# A helical minibinder against a tail assembly chaperone

The target, a tail assembly chaperone or possibly one domain of it: MSTEVVTEFADGTYRFWLPMPQVTAFERDHGSIFDFWGKLTDAIGIDKEGAFHYIGPSGPPVTALRDFIRLALIGGDHGMVDGEEDDVGPTKAKHLVDDYCYPARPLAEAAALAFQIADAAVRGVDLKAEKKSAAMTTKPNPSDAEPSSQTADS

The starting design, a 69-residue minibinder: SVNHLSSEEVKAKILEMKAEVKAAGPSEDSELLIKAFNYVLKRFDKYTLAQQRLQASRLVLHFERFKAQ

A model of the two together, with the target as the first chain:
Amino acid sequence: MSTEVVTEFADGTYRFWLPMPQVTAFERDHGSIFDFWGKLTDAIGIDKEGAFHYIGPSGPPVTALRDFIRLALIGGDHGMVDGEEDDVGPTKAKHLVDDYCYPARPLAEAAALAFQIADAAVRGVDLKAEKKSAAMTTKPNPSDAEPSSQTADS
Amino acid sequence: SVNHLSSEEVKAKILEMKAEVKAAGPSEDSELLIKAFNYVLKRFDKYTLAQQRLQASRLVLHFERFKAQ
Repeated sequence: MSTEVVTEFADGTYRFWLPMPQVTAFERDHGSIFDFWGKLTDAIGIDKEGAFHYIGPSGPPVTALRDFIRLALIGGDHGMVDGEEDDVGPTKAKHLVDDYCYPARPLAEAAALAFQIADAAVRGVDLKAEKKSAAMTTKPNPSDAEPSSQTADS
Repeated sequence: SVNHLSSEEVKAKILEMKAEVKAAGPSEDSELLIKAFNYVLKRFDKYTLAQQRLQASRLVLHFERFKAQ
């Protein structure tokens, strides 16, 4: 059982993890991580067809959402781009979020990724499936849920 | 937590939760939540294990909120 996520993001595959230094940094700037989780989960809705989707305008502050992902990248400290592994420090984490999260990308994408990271932190994850996906840089099945349910990459 | 369960165990958990929601009787909230269960179940075999677990986690979230009302 693990509290980390290894999934496709941006230009590669990255490890997302929130050890206590990153939790402390998050809570210093944004208040309780449990309050953030509550707001994030309030933003997930069920449409008329039963698909999960992110409902605006409710949700965590955009700055908290972006910083949650940034801090998780720092805590994970690992990425793979074009077969090359590298550490993810504060400068790279900021650039990744600037280039691949809101405003460069829709808020819904960041919210989906943040949910996956937070869910692993709260409920744990089986790393056998994650190792298999990370080794292949496997994307989620694109034909899976077409319009409204954006499952973060596994 | 569903994140350590096998595919069969995840499916069984989803079916168990759906049965509990149905047993609570019809309401606007229960009918919508059952649609979410059915949506995931219809697509279940197309998901990877990680996706099955993620969808199940979302269902657990809404299930727990439904029970808390």

The site combined a stretch of strand and loop, including target Ile46, Gly50, Ala51 and Phe52, with a helical surface bearing target Thr41, Asp42, Phe115, Gln116, Asp119 and Arg123. The binder's second helix lay against the strands, its third helix reached both surfaces, and its N-terminal loop touched target Met1 and residues 124 to 126. Every structure and outcome described here was computed, and no binding was measured.

Each round made one or two swaps in the incumbent, the best design up to that point, and was compared with it. Swaps always refer to binder residues.

## The third helix and the N-terminal loop

Round 1 combined Lys46Tyr with Arg53Lys, and predicted binding was much weaker. Binder Lys46, in the second helix, had made no consistent contact, while Arg53, in the third, had only grazed target Asp126 and Ala129. The variant could not be placed on the target with confidence. Such faint contacts do not explain the loss, and neither swap can be singled out.

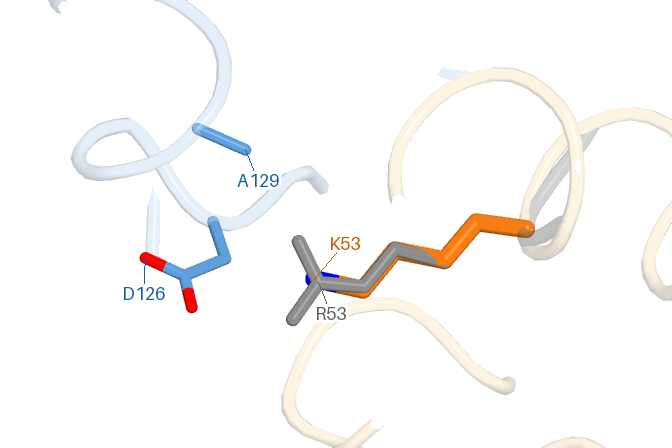
Arg53Lys near target Asp126 and Ala129, overlaid on the incumbent's pose, with the old side chain gray, the new one orange and target residues blue, as in the other close-ups. The close-ups each come from a single predicted structure, whose polar contacts are dashed; only those that persist from model to model count as bonds in the text.

In round 2, Leu61Gln came out behind in the prediction. The leucine, in the third helix, had packed against target Thr41, and with glutamine no reliable binding mode emerged. Threonine offers a methyl group for nonpolar packing, so a polar amide was probably a poorer partner.

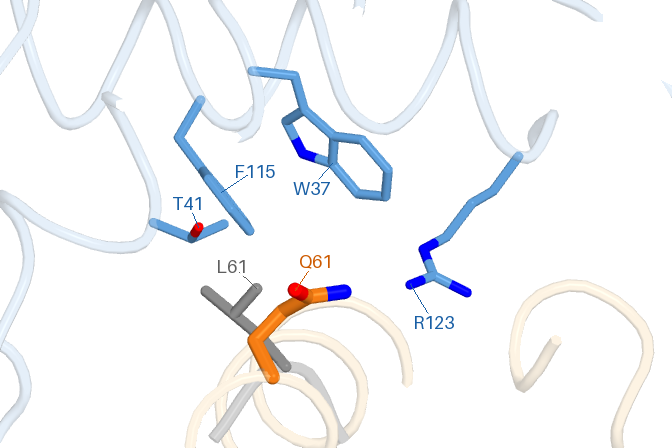
Leu61Gln with target Trp37, Thr41, Phe115 and Arg123.

Round 3 paired His4Val with Val40Leu, and the modelled interface deteriorated. Binder His4 had rested on target Met1, and Val40, in the second helix, had just brushed target Phe52. The variant's position was uncertain. Losing the histidine contact or adding bulk at position 40 could each have contributed.

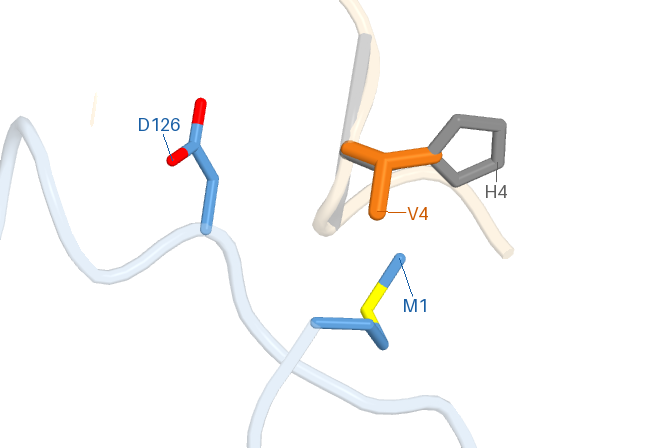
His4Val beside target Met1 and Asp126, overlaid on the incumbent's pose.

His4Asp and Ala36Met, in round 4, were together predicted to weaken binding greatly. The first replaced the residue touching target Met1, and the second lengthened a small side chain that packed on target Ile46. No dependable pose remained. A negative charge near target Asp126 and crowding against Ile46 are both plausible causes, but the round did not separate them.

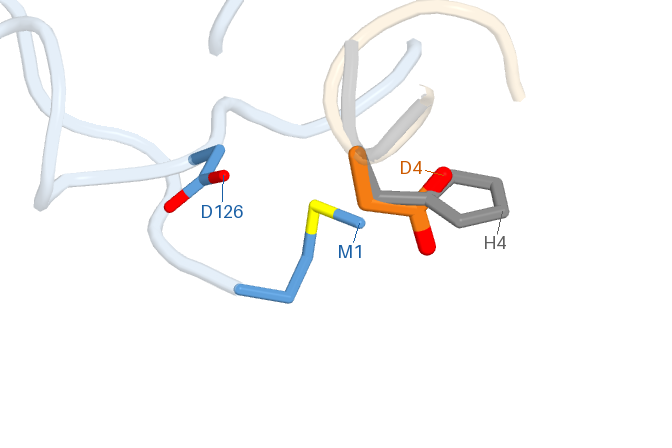
His4Asp beside target Met1 and Asp126, overlaid on the incumbent's pose.

Round 5 introduced Arg53Met and Leu54Phe, and predicted binding was weaker. Binder Arg53 had been marginal to the interface, whereas Leu54 had packed on target Phe115 and Gln116. The prediction did not settle on a placement. A rigid ring may have fitted that helical surface less well, although removing the neighbouring charge could also have mattered.

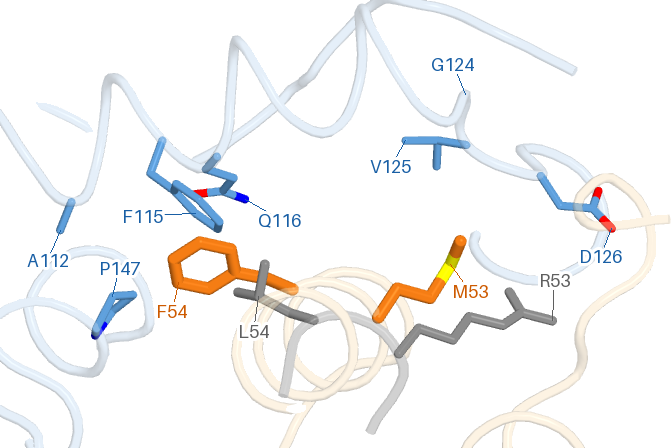
Leu54Phe and Arg53Met with target residues including Ala112, Phe115, Gln116 and Asp126.

## The strand face and the binder's loops

With Leu59Tyr in round 6, the modelled interface deteriorated sharply. This third-helix leucine had packed on target Phe52, and the tyrosine variant had no trustworthy pose. Aromatic rings can pack well together, but here the larger ring and its hydroxyl may have lacked room.

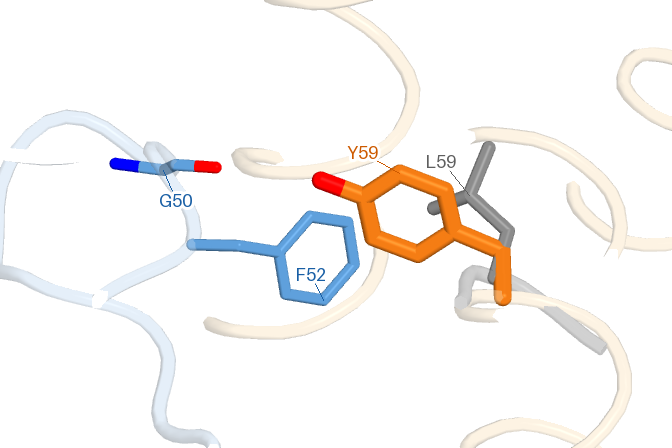
Leu59Tyr by target Gly50 and Phe52, overlaid on the incumbent's pose.

Round 7 tried Thr48Gly, which finished far behind in the prediction. The threonine, in the loop between the second and third helices, had only skimmed target Ser154, too little to account for the loss of a confident placement. Glycine may instead have loosened the connection between the two helices.

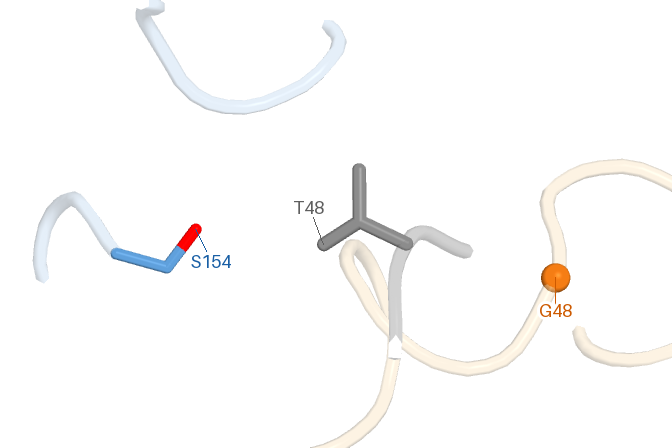
Thr48Gly near target Ser154, overlaid on the incumbent's pose.

Leu32Trp, in round 8, made predicted binding much weaker. The leucine had packed from the second helix onto target Ile46, and with tryptophan the complex became uncertain. Both side chains are hydrophobic, so size and shape were the likelier problem.

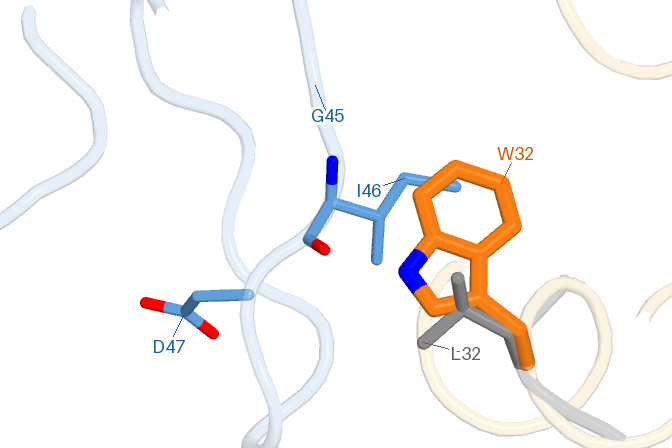
Leu32Trp against target Gly45, Ile46 and Asp47, overlaid on the incumbent's pose.

Round 9 made the swap His4Asn, and the modelled interface improved. Where histidine had touched target Met1, asparagine packed against target Val125. A small, neutral, polar residue may have let the N-terminal loop settle on that part of the target. The earlier valine and aspartate each came with a second swap, so they offer no clean comparison. The Asn4 design became the incumbent.

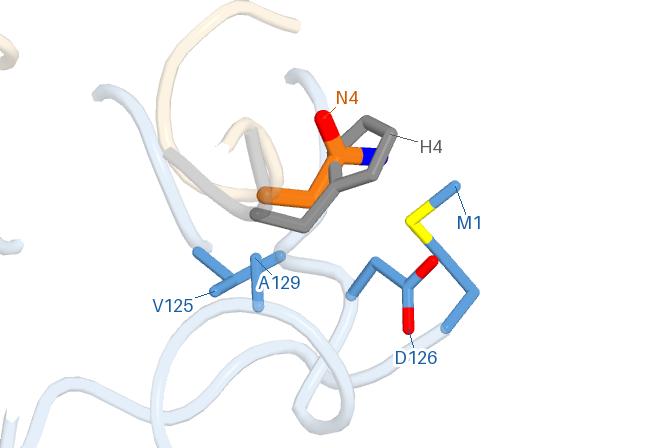
His4Asn with target Met1, Val125, Asp126 and Ala129, the old binder overlaid on the new pose.

In round 10, Gln55Lys was predicted to weaken binding substantially. The glutamine, in the third helix, had made only glancing contact with target Phe52, Asp144 and Asp153. Although the nearby aspartates might have seemed to suit a positive charge, the lysine variant found no convincing placement. The contacts leave this result unexplained.

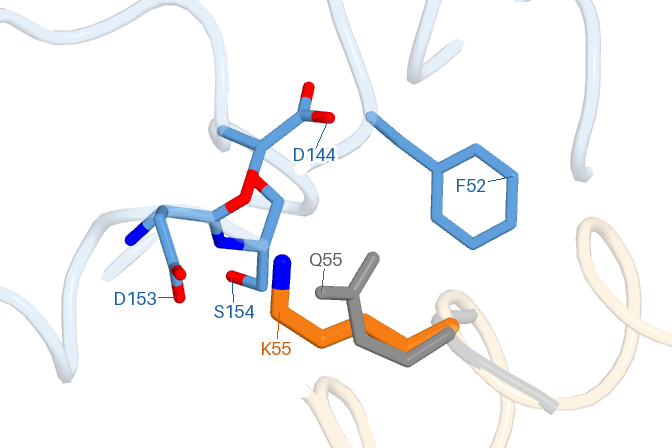
Gln55Lys near target Phe52, Asp144, Asp153 and Ser154, overlaid on the incumbent's pose.

## The turn around target Gly50

Round 11 brought Tyr39Thr, and predicted binding was weaker. The tyrosine, in the second helix, had covered target Gly50 and Ala51. Threonine kept the Gly50 contact and hydrogen-bonded to the backbone of target Glu49, but no longer packed on Ala51.

The pose shifted too. Binder Asn3 lost its hydrogen bond to target Asp119 and met target Val5, Leu54 moved from target Phe115 to Ala112, and Leu61 picked up Phe115. The new contacts apparently did not make up for those given away.

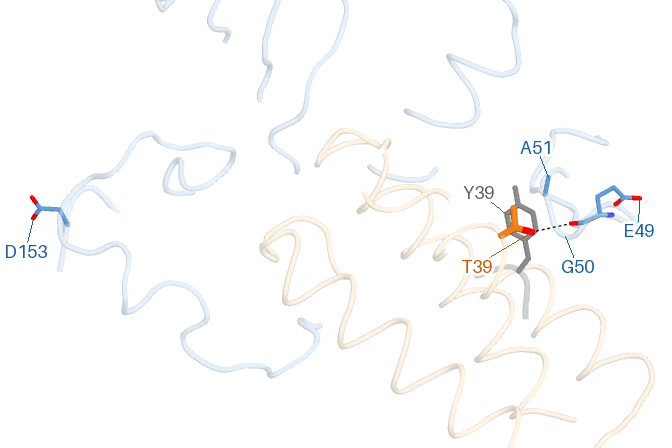
Tyr39Thr with target Glu49, Gly50, Ala51 and Asp153.

Tyr39Met, in round 12, fell far behind in the prediction. The tyrosine's packing on target Gly50 and Ala51 gave way to a complex with no well-defined arrangement. Together with the threonine result, this suggests that a broad, flat ring suited these small target residues better than a short polar side chain or a flexible nonpolar one.

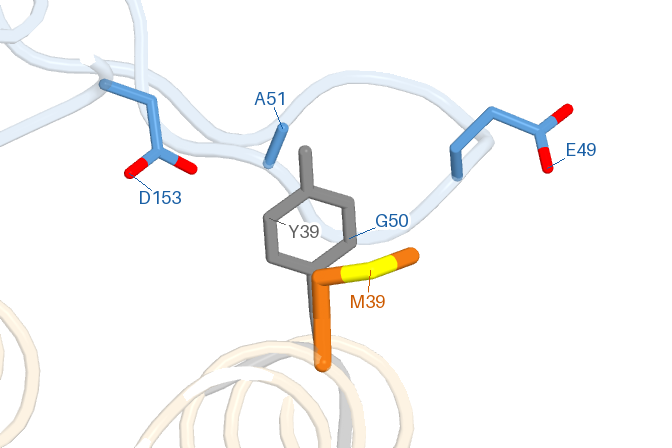
Tyr39Met by target Glu49, Gly50, Ala51 and Asp153, overlaid on the incumbent's pose.

## Around target Phe52 and Phe115

Round 13 tested His62Phe, and predicted binding was stronger. In the incumbent, this third-helix histidine had hydrogen-bonded to the backbone of target Ile44 and packed on target Ile46 and Phe52. Phenylalanine gave up the bond and packed on all of these residues. The pose moved, and binder Asn3 lost its hydrogen bond to target Asp119. Matching a hydrophobic patch with a nonpolar ring seems to have outweighed both polar losses, and Phe62 was carried forward.

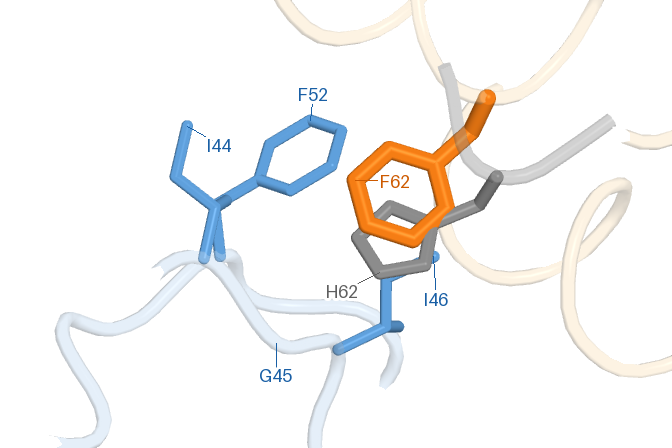
His62Phe against target Ile44, Gly45, Ile46 and Phe52.

Ser57Ala came out ahead in the prediction in round 14. The serine had hydrogen-bonded to target Asp119 in the starting design, but by now it simply packed on target Phe115. Alanine kept that contact, while a shift in pose took binder Ala36 away from target Gly50. Removing a hydroxyl that had lost its partner on the target probably helped, as may alanine's preference for helices. Ala57 joined the incumbent.

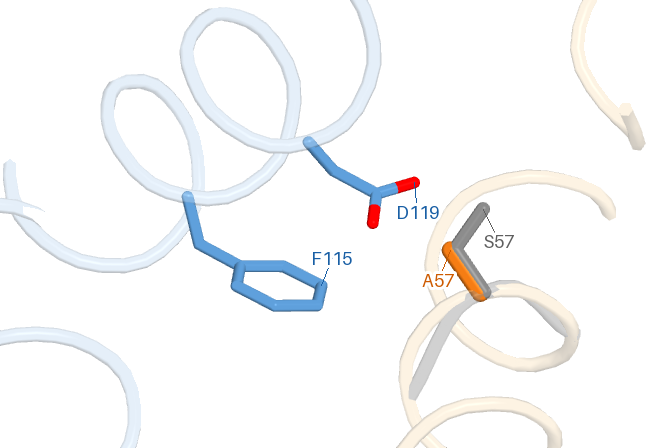
Ser57Ala with target Phe115 and Asp119, the old binder overlaid on the new pose.

In round 15, Leu54Glu caused a large deterioration of the modelled interface. Leucine had packed on target Ala112 and Gln116, whereas glutamate only grazed these and target Phe115. The binder shifted, and its Leu61 lost contact with Phe115. In this setting, the swap appears to have sacrificed packing without giving the carboxylate a partner on the target.

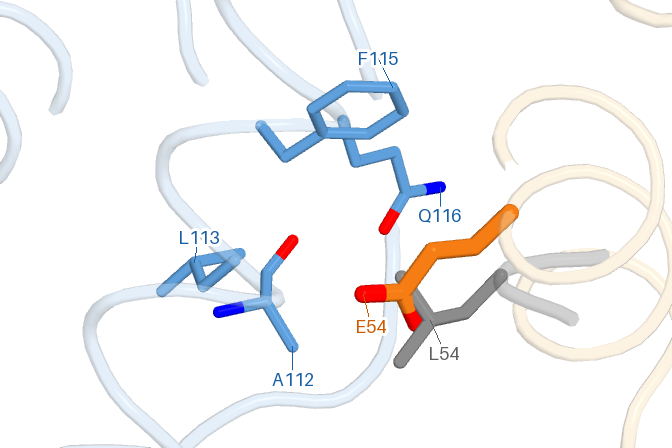
Leu54Glu with target Ala112, Leu113, Phe115 and Gln116.

## The connecting loop and the third helix

Round 16 made the swap Thr48Ser, and predicted binding was essentially unchanged. The threonine had now been just within reach of target Glu8, and serine made no lasting contact in a shifted pose. Tolerance of serine, set against the earlier glycine result, is consistent with a role in shaping the binder's loop. The incumbent kept Thr48.

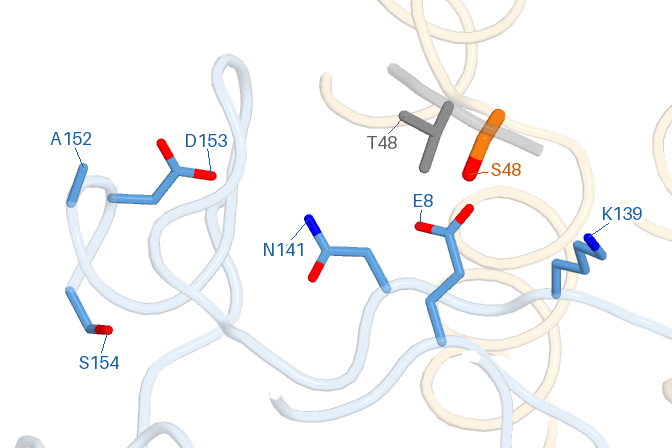
Thr48Ser with target residues including Glu8, Asp153 and Ser154.

Round 17 combined Leu54Glu with Arg58Leu, and the modelled interface improved. Binder Arg58 had packed on target Phe52 and Phe115, and leucine kept those contacts while adding target Ile44 and Tyr54. Binder Glu54 gave up the old leucine's packing on target Ala112, stayed against Gln116 and hydrogen-bonded to target Tyr54. As the pose shifted, binder Phe62 also reached target Gly45.

Leu54Glu alone had fared badly on the same incumbent, so adding Arg58Leu accounted for the reversal. Leucine probably fitted the hydrophobic patch better than a long charged side chain, allowing a pose in which the glutamate found a partner. Arg58Leu was never tried alone, so whether Glu54 added anything remains unknown. Both swaps were kept.

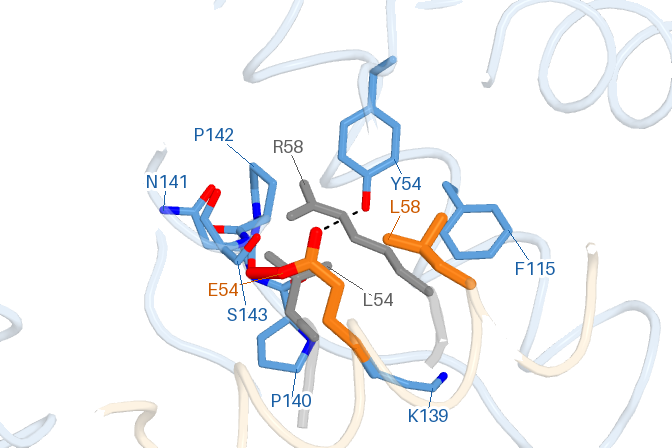
Arg58Leu and Leu54Glu with target residues including Tyr54 and Phe115.

## The resulting design

The best design overall came from round 17 and carried His4Asn, Leu54Glu, Ser57Ala, Arg58Leu and His62Phe. It came out far ahead of the start in the prediction, with a confidently modelled interface.

Its sequence: SVNNLSSEEVKAKILEMKAEVKAAGPSEDSELLIKAFNYVLKRFDKYTLAQQREQAALLVLFFERFKAQ

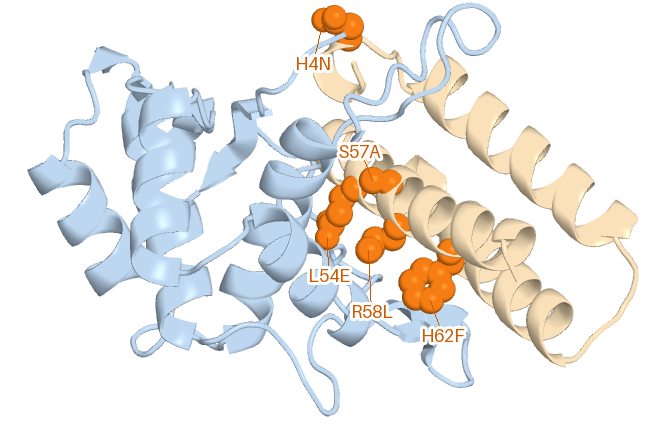
The whole final complex, with the target pale blue, the binder pale orange and the side chains that differ from the start shown as orange spheres.

## What this target wants from a binder

The predictions favor nonpolar cover for target Ile44, Ile46, Phe52 and Phe115. The third helix supplied most of it, with phenylalanine at binder position 62, leucines at 58 and 59, and alanine at 57. Binder Leu61 packed on target Thr41, and Arg65, never varied, hydrogen-bonded to that residue's backbone. Glutamate at binder position 54 was favored only together with Leu58.

On the second helix, the predictions favor leucine at 32 against target Ile46 and tyrosine at 39 over target Gly50 and Ala51. Binder Ala36 packed on target Ile46 and Phe52, and Lys35 bonded to the backbone of target Lys48. Asparagine was preferred to histidine at binder position 4, although in the final model the N-terminal contacts came from Val2 and Leu5, around target Leu127 and Lys128.

The predictions argue against tryptophan at binder position 32, threonine or methionine at 39, glycine at 48, lysine at 55, tyrosine at 59 and glutamine at 61. Overall, they favor well-fitted hydrophobic side chains over sheer bulk, and they warn that a residue with little target contact is not necessarily free to change.